# A nanobody interface with a RelE/ParE family toxin

The target is a bacterial RelE/ParE family toxin from a type II toxin-antitoxin system: MKVTLHPAAEQDVHEAAAFYEREGSPIVAARFVAEFKRLAALLLEHPDIGSPRSNGQRGFAMSVFPYTVVYRVIADEVRILVVKHDSKRPGFGGRRA

The starting nanobody is: QVQLVESGGGLVQPGGSLRLSCAASGFTFSDYAMTWVRQAPGKGPEWIAVIYDDGSRQRTDSTKGRFTISRDNAKNTLYLQMTSLKPEDTALYYCAKLQFEGFEVSIDYRGPGTQVTVSS

The predicted pose of the binder on its target:
């Protein structure tokens, strides 16, 4: 079992961290990255914890930041497809595989 | 060389308690998140709990709070305190070291496990 990121989801994380660095501080940006990594470890251990969504995807909200992680489970892999701010429309990034 | 060696398993009656230990060597134990996983015959692996390098913990709801993960960094040892044991807890219990590469995470090493059998 492993947790991987779609390249666009990796970009989503980098963009979120850059936003927090600009609008907050390097400390807030580092906390975002740390909380994302904790969520990835949770998904590795408990892949079915997120809420079901369309197309076999699952969503899981971050606890400290207003972001939702959208992922799917493929055999022994959790693939994170989207990392989006909760203000984005629900279907944002839905074509990612 | 990284080694993880579990101990403390055995045969116990329902309602009993056990403390599992995982002795770690070959890496800086305090720097890594550690996890307990169990595997019952005919089932896939089931995550029990994780403890992070800062001491924070998460655990599965399925054990209803009966199991507590802890660590002693001075002894390079991970623990699982199990109470109120039930026949459904019968499984091979193993510890594992998590590894991050950027944002991606996997189990880096796991021990051979210790058998827990709960039977009257």
């Amino acid at each position: 079992m492993k947790v991987t990121l779609h390249p666009a989801a990796e970009q989503d994380v980098h963009e979120a961290a850059a936003f927090y660095e600009r609008e907050g501080s390097p400390i807030v940006a580092a906390r975002f990255v740390a909380e994302f990594k904790r969520l990835a470890a949770l998904l590795l251990e408990h892949p079915d914890i997120g809420s079901p969504r369309s197309n076999g995807q699952r969503g899981f909200a971050m606890s400290v930041f207003p972001y939702t992680v959208v992922y799917r489970v493929i055999a022994d892999e959790v693939r994170i497809l989207v990392v989006k701010h909760d203000s984005k429309r629900p279907g944002f990034g839905g074509r990612r595989a | 060389q990284v080694q993880l060696v579990e101990s403390g398993g055995g045969l116990v009656q329902p309602g009993g308690s056990l403390r599992l230990s995982c002795a770690a060597s070959g890496f800086t134990f305090s720097d890594y998140a550690m996890t307990w996983v169990r595997q019952a015959p005919g089932k896939g692996p089931e995550w029990i709990a994780v403890i992070y390098d800062d001491g924070s913990r998460q655990r599965t709801d399925s054990t209803k709070g009966r199991f507590t993960i802890s660590r002693d960094n001075a002894k390079n040892t991970l623990y699982l305190q199990m109470t109120s044991l039930k026949p459904e807890d019968t499984a091979l219990y193993y510890c594992a070291k998590l590894q991050f590469e950027g944002f991606e995470v996997s189990i880096d090493y796991r021990g051979p496990g210790t058998q827990v059998t709960v039977s009257s």

All structures and binding outcomes here are computed predictions, not observations. Numbering is sequential along each chain, and residues belong to the nanobody unless marked as the target's.

The site combines a target strand, Lys2 to Leu5, with neighbouring helical surfaces. In CDR3, Glu104, Val105 and Ser106 follow the strand, Phe103 lies between strand and helices, and Phe100 rests on target Lys37. In CDR2, Tyr52, Asp54 and Ser56 gather around target Arg38. Thr35 in CDR1 and framework Trp47 meet target Glu45.

## The target strand and the Arg38 patch

The first mutant, with Phe100→Trp, Glu104→Ser, Val105→Ile and Ser106→Tyr in CDR3, is expected to be a weaker binder than the start, which remains the parent sequence. It has no reliable pose, so crowding by the larger side chains is only a possible cause.

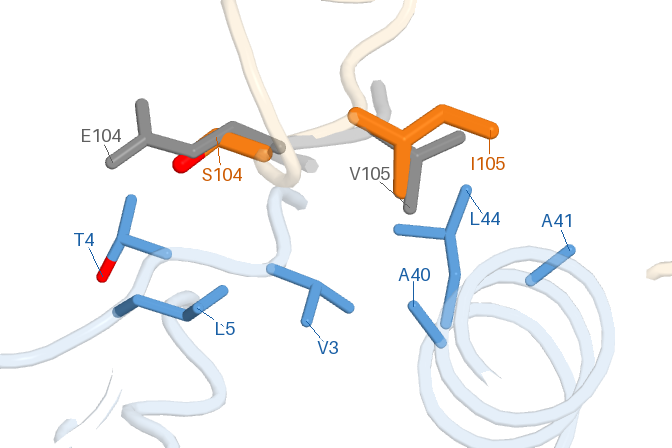
Val105→Ile and Glu104→Ser, with old side chains gray, new ones orange, and target residues including Val3, Thr4 and Leu44 blue. Throughout, dashed lines are the polar contacts of just the one model drawn; some don't hold up in repeat predictions, and the text doesn't count them.

Combining Val50→Ala, Tyr52→Phe and Gln58→Asn in CDR2 with Ser106→Tyr is expected to give a far stronger binder. Gln58 only grazes target Leu42, whereas the shorter Asn58 lies against target Arg38 and hydrogen-bonds to its backbone. Phe52 keeps the packing on target Arg38 and Ala41, Tyr106 keeps that on target Lys2, and position 50 has no stable contact either way. The new hydrogen bond plausibly helps, though no change is isolated. All four enter the parent sequence.

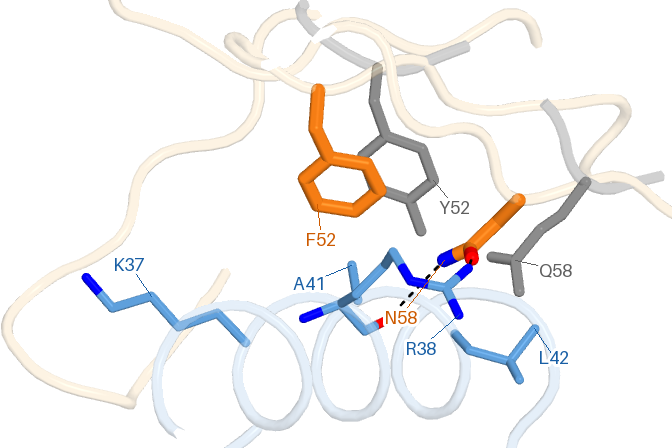
Tyr52→Phe and Gln58→Asn beside target Arg38, Ala41 and Leu42.

With Gln99→Ile, Glu104→Thr and Val105→Leu, the nanobody is expected to be a much weaker binder. In the parent sequence, Gln99 has no lasting contact, Glu104 hydrogen-bonds to the backbone of target Leu5, and Val105 pairs backbone to backbone with target Val3. The mutant cannot be placed confidently, perhaps because this fit along the strand suffers.

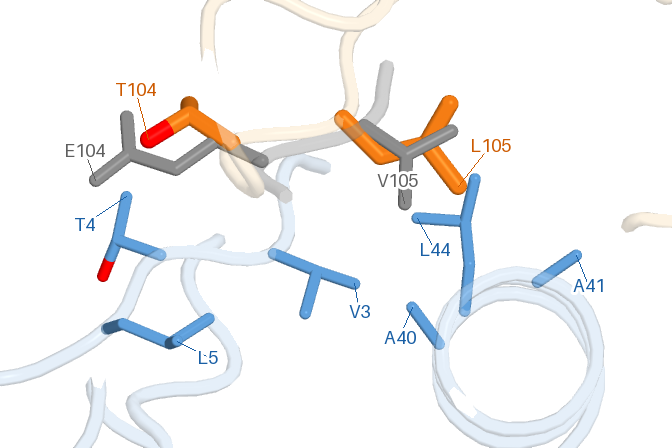
Val105→Leu and Glu104→Thr near target Val3, Thr4 and Leu5.

A far weaker binder is also expected from Arg57→His with Asn58→Ser in CDR2. Arg57 merely brushes target Arg38, while Asn58 bonds to its backbone. Serine may be too short to do the same, but no dependable pose confirms this.

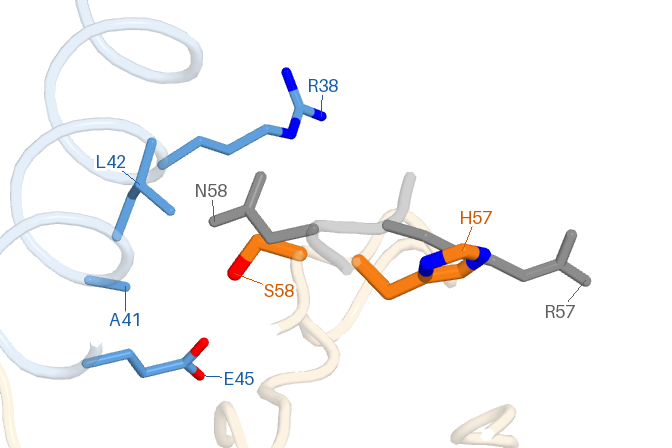
Asn58→Ser and Arg57→His near target Arg38, Leu42 and Glu45.

## The helical face

The mutant carrying Phe52→Tyr, Phe103→Tyr, Tyr106→Leu and Ile107→Leu is expected to be a much weaker binder. Phe103 occupies a largely hydrophobic pocket formed by target Leu5, Val13 and Phe36 along with Glu10, His14 and Lys37; Ile107 just reaches target Leu44. Burying a hydroxyl in the pocket could be costly, although the pose is uncertain and the other changes may contribute.

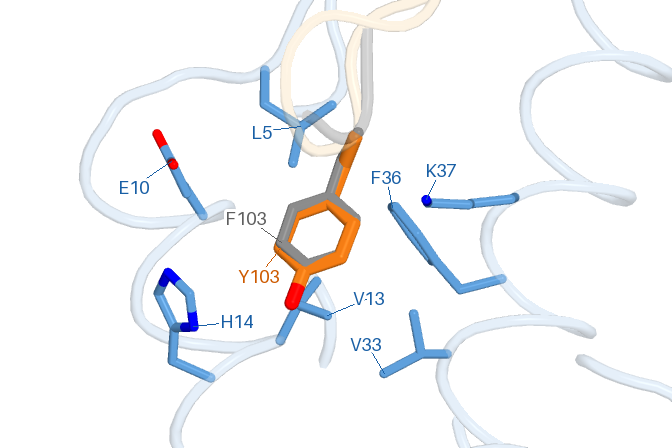
Phe103→Tyr among target Leu5, Val13, His14 and Phe36.

Phe52→Trp with Val105→Leu is expected to make a far weaker binder. Both enlarge side chains already against the helix, Phe52 at target Ala41 and Val105 at target Ala40 and Leu44. Crowding is a reasonable guess in the absence of a trustworthy pose.

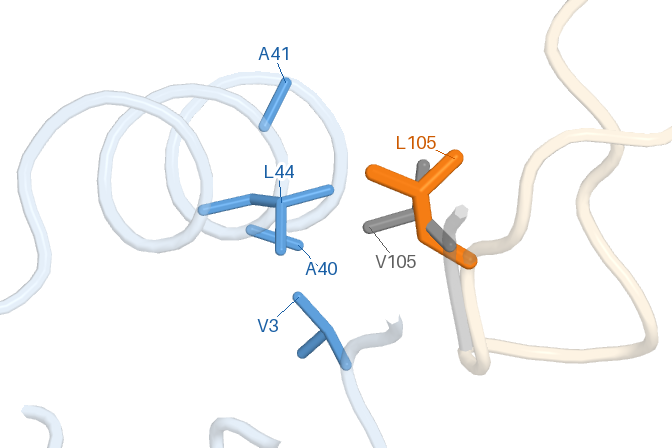
Val105→Leu beside target Val3, Ala40, Ala41 and Leu44.

Ser56→Asn, Phe100→Tyr and Phe103→Leu together are expected to yield a stronger binder. Asn56 packs against target Arg38, which Ser56 hardly reaches in the parent sequence. Tyr100 stays on target Lys37 and adds a hydrogen bond to its backbone, a role suited to its hydroxyl. Leu103 retains the hydrophobic core of the pocket but loses target Glu10 and His14, so gains at 56 and 100 may outweigh a loss here. This mutant becomes the parent sequence.

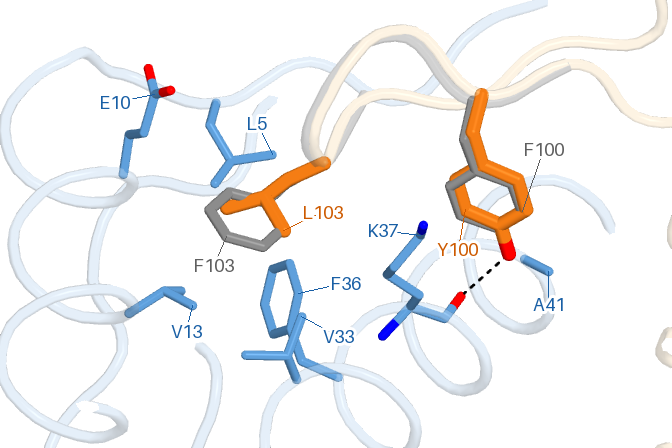
Phe103→Leu and Phe100→Tyr with target Leu5, Val13, Phe36 and Lys37.

After Gly102→Leu and Tyr106→Lys, the expectation is a much weaker binder. Gly102 has only a glancing contact with target Lys37, but its flexibility may help CDR3 turn. Lysine at 106 would put a like charge where tyrosine rests on target Lys2. The pose is too uncertain to test either idea.

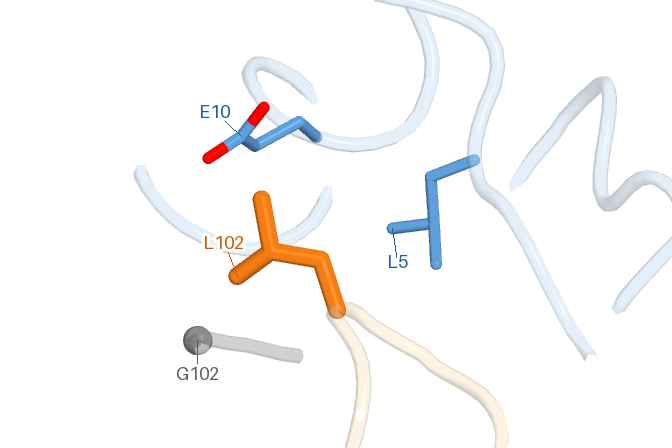
Gly102→Leu laid onto the parent sequence's pose, near target Leu5 and Glu10.

The combination of Arg57→Gly, Leu98→Tyr, Tyr100→Glu and Leu103→Gly is expected to be a far weaker binder. Arg57 and Leu98 are marginal contacts, but the other changes remove the ring on target Lys37 and the side chain filling the pocket. Lost packing is a likely cause, though no reliable complex emerges.

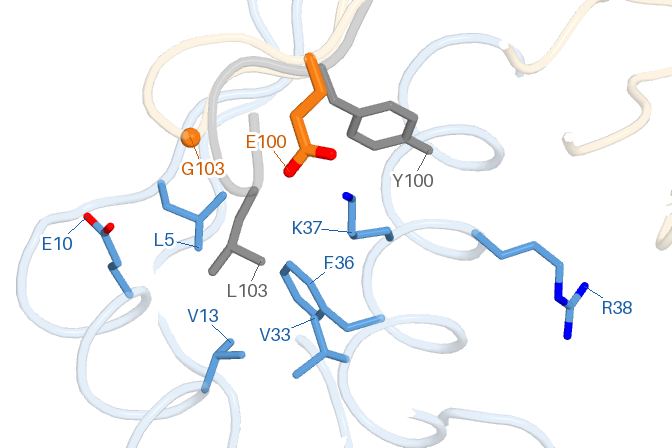
Leu103→Gly and Tyr100→Glu laid onto the parent sequence's pose, near target Leu5, Phe36 and Lys37.

## CDR2 and the strand edge

Phe52→Tyr, Asn56→Asp, Glu104→Ala and Tyr106→Leu are expected to produce a much weaker binder. The replaced residues meet target Arg38 and the strand. Aspartate might seem a good partner for arginine, but it could also repel nearby Asp54. With the pose unresolved, the contacts do not identify a cause.

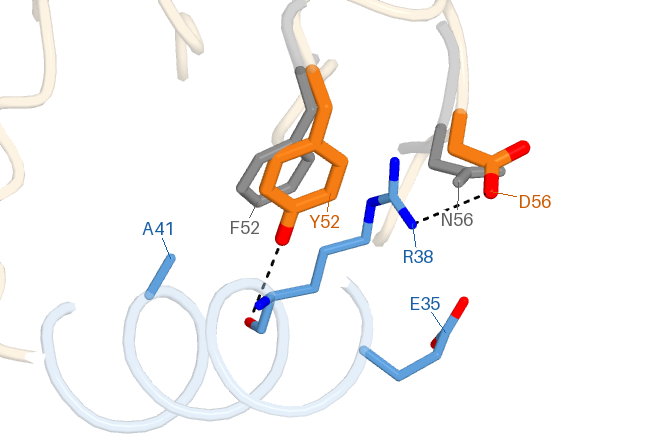
Phe52→Tyr and Asn56→Asp near target Glu35, Arg38 and Ala41.

The mutant with Asn56→Ser, Glu104→Thr and Val105→Leu is expected to be a far weaker binder. Thr104 skims the strand and loses the hydrogen bond to target Leu5. Leu105 keeps the backbone pairing and also reaches target Ala41, while Ser56 trades packing for a hydrogen bond to target Arg38. Elsewhere, Trp47 gains contact with target Met1, and the Ala50 backbone bonds to target Glu45. These additions may reflect a shifted fit, and more contacts need not mean better predicted binding.

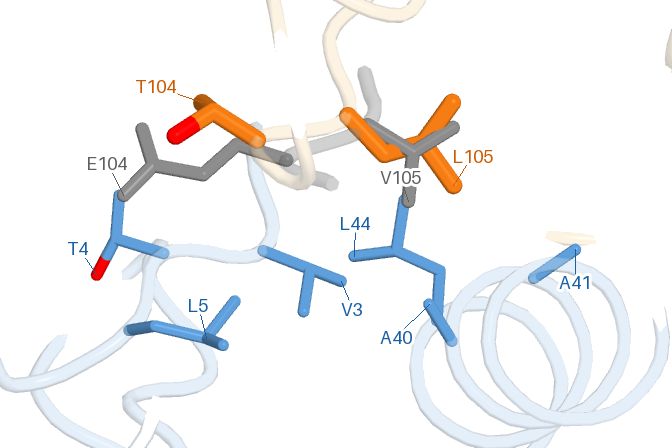
Val105→Leu and Glu104→Thr beside target Val3, Thr4, Leu5 and Ala41.

## The pocket beside target Phe36

A much weaker binder is expected when Leu98→Asn accompanies Leu103→Glu. Leu98 lightly touches target Ala41 and Leu44, whereas Leu103 sits among hydrophobic side chains. The cost of burying a charge there is a plausible explanation, although the mutant has no dependable pose.

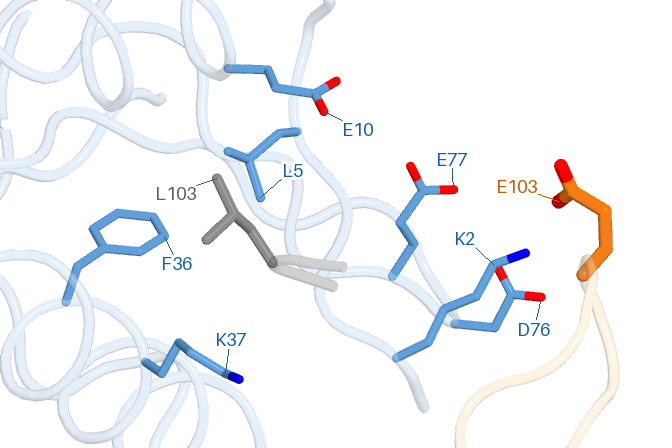
Leu103→Glu laid onto the parent sequence's pose, near target Leu5, Glu10 and Phe36.

Tyr100→Gly with Leu103→Ile is expected to give a far weaker binder. Glycine lacks the ring and hydroxyl that tyrosine offers target Lys37, and isoleucine branches closer to the backbone than leucine, which may suit the pocket less well. The mutant's placement is uncertain.

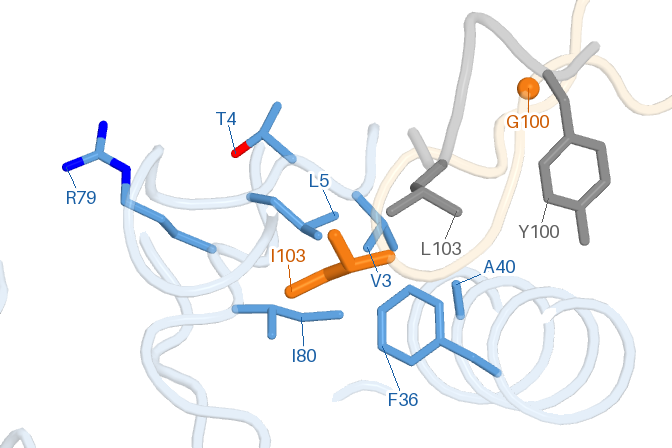
Leu103→Ile and Tyr100→Gly laid onto the parent sequence's pose, near target Leu5, Phe36 and Ala40.

With Asn58→Leu, Tyr100→Val, Leu103→Ile and Ile107→Val, a much weaker binder is again expected. The new side chains at 58 and 100 cannot hydrogen-bond to the target backbone at Arg38 and Lys37. That loss may matter, but there is no convincing pose to check.

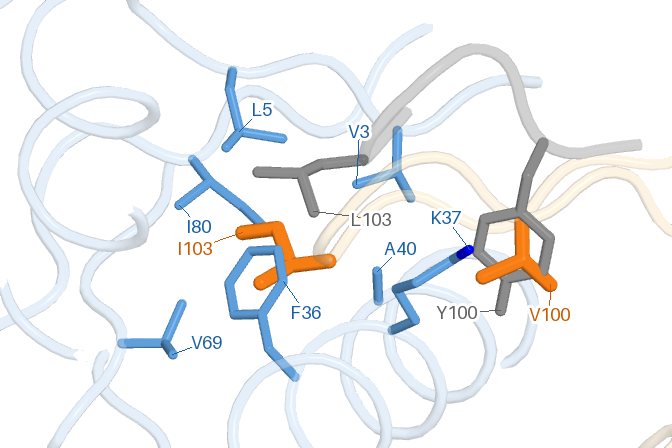
Leu103→Ile and Tyr100→Val laid onto the parent sequence's pose, near target Leu5, Phe36 and Lys37.

The mutant pairing Leu103→Phe with Glu104→Ser is expected to be a stronger binder. The ring regains target Glu10 and His14 while keeping the rest of the pocket. Ser104 gives up the hydrogen bond to target Leu5 and only brushes the strand. A fuller pocket probably compensates, though the changes are not tested separately. Both pass into the parent sequence.

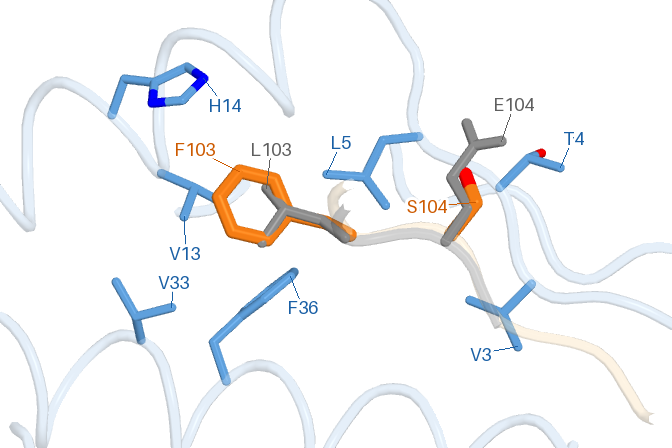
Leu103→Phe and Glu104→Ser with target Thr4, Leu5, His14 and Phe36.

## Around target Val3 and Arg38

Tyr100→Pro, Ser104→Met and Val105→Phe are expected to make a far weaker binder. Proline removes the ring on target Lys37 and constrains the loop, methionine enlarges a marginal contact, and phenylalanine may overfill the space beside target Ala40. No reliable pose distinguishes these effects.

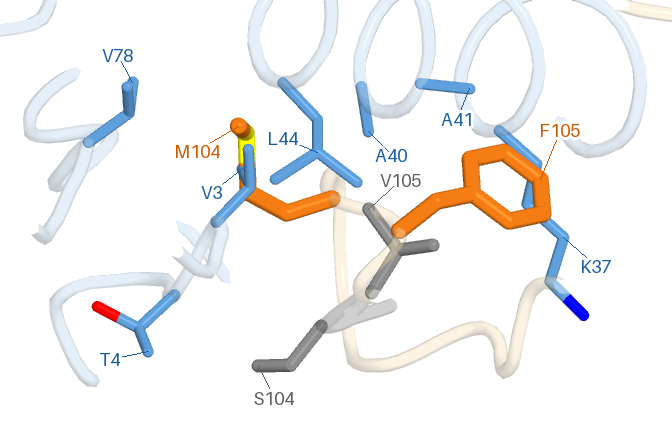
Val105→Phe and Ser104→Met laid onto the parent sequence's pose, near target Val3, Ala40 and Leu44.

From Phe52→Trp and Asp54→Glu, the expected result is a much weaker binder. Trp52 still lies against target Arg38 and Ala41, but Glu54 loses the salt bridge to that arginine, and Asn58 loses its bond to the target backbone. The charge is unchanged, so the longer acid or larger ring probably disturbs the geometry.

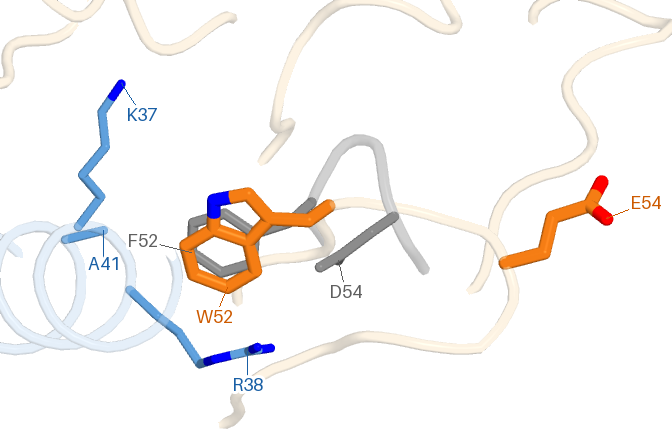
Phe52→Trp and Asp54→Glu beside target Lys37, Arg38 and Ala41.

Asp54→Gln with Ser104→Tyr is expected to yield a far weaker binder. Neutral Gln54 forfeits the salt bridge and only grazes target Ala34, while Val105 loses target Leu44. Tyr104 now rests on target Thr4 and Asn56 hydrogen-bonds to target Glu35, apparently without making up the difference.

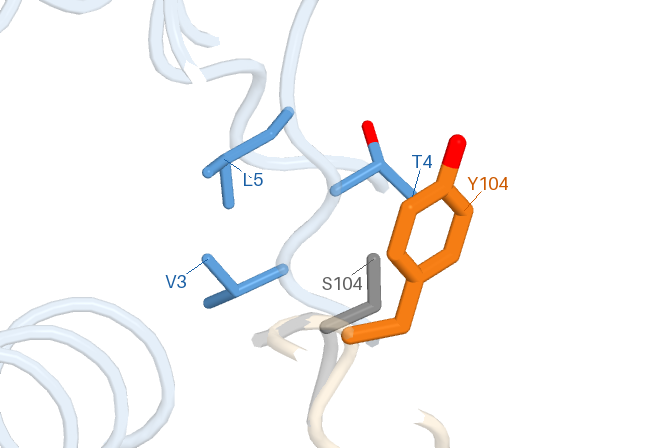
Ser104→Tyr beside target Val3, Thr4 and Leu5.

The mutant bearing Phe52→Tyr and Val105→Leu is expected to be a much weaker binder. It adds a hydroxyl near target Arg38 and bulk near target Ala40, and cannot be placed reliably. Every mutant with Leu105 fares poorly, which suggests a shape mismatch, although that change never appears alone.

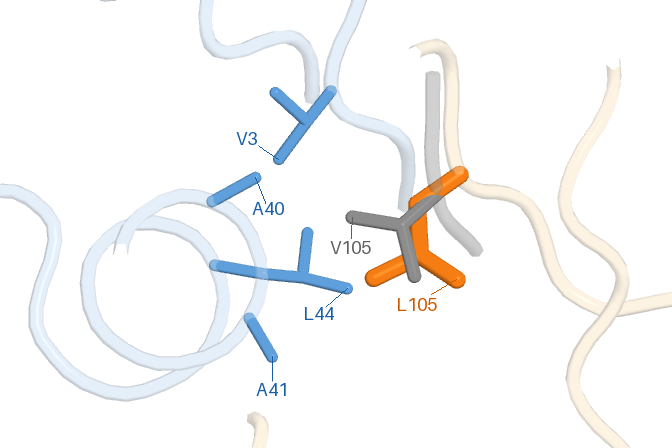
Val105→Leu near target Val3, Ala40 and Leu44.

## What the target wants from a binder

The best design is the parent sequence established by Leu103→Phe and Glu104→Ser: QVQLVESGGGLVQPGGSLRLSCAASGFTFSDYAMTWVRQAPGKGPEWIAAIFDDGNRNRTDSTKGRFTISRDNAKNTLYLQMTSLKPEDTALYYCAKLQYEGFSVYIDYRGPGTQVTVSS

It differs from the start by Val50→Ala, Tyr52→Phe, Ser56→Asn, Gln58→Asn, Phe100→Tyr, Glu104→Ser and Ser106→Tyr. It has a confidently modelled interface and is expected to be a far stronger binder than the start.

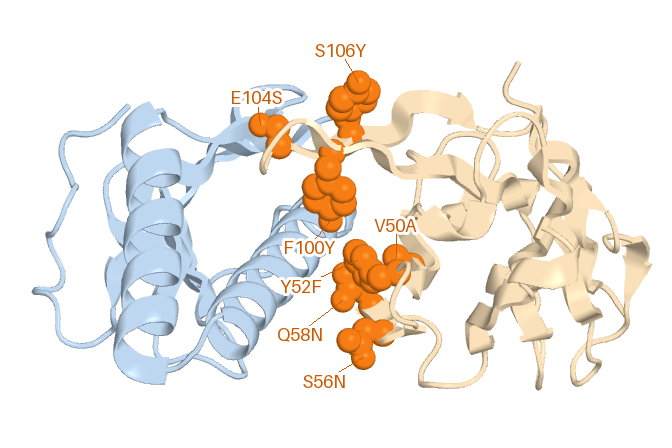
The whole complex, with the target pale blue, the binder pale orange, and side chains that differ from the start as orange spheres.

Because every mutant combines changes, preferences at single positions are inferences. In CDR3, the predictions favor phenylalanine at 103 to fill the pocket around target Leu5, Val13 and Phe36, with leucine tolerated. They favor a compact valine at 105, where the backbone pairs with target Val3, and tyrosines at 100 and 106 against target Lys37 and Lys2. Position 104 can be a small serine with little contact.

In CDR2, the predictions favor surrounding target Arg38 with Phe52 and Asn56 for packing, Asp54 for the salt bridge, and Asn58 for a hydrogen bond to its backbone, while framework Trp47 rests on target Glu45. They weigh against larger side chains at 52 or 105, a polar group or glycine at 103, a non-aromatic residue at 100, and changes to the length or chemistry of Asp54 and Asn58.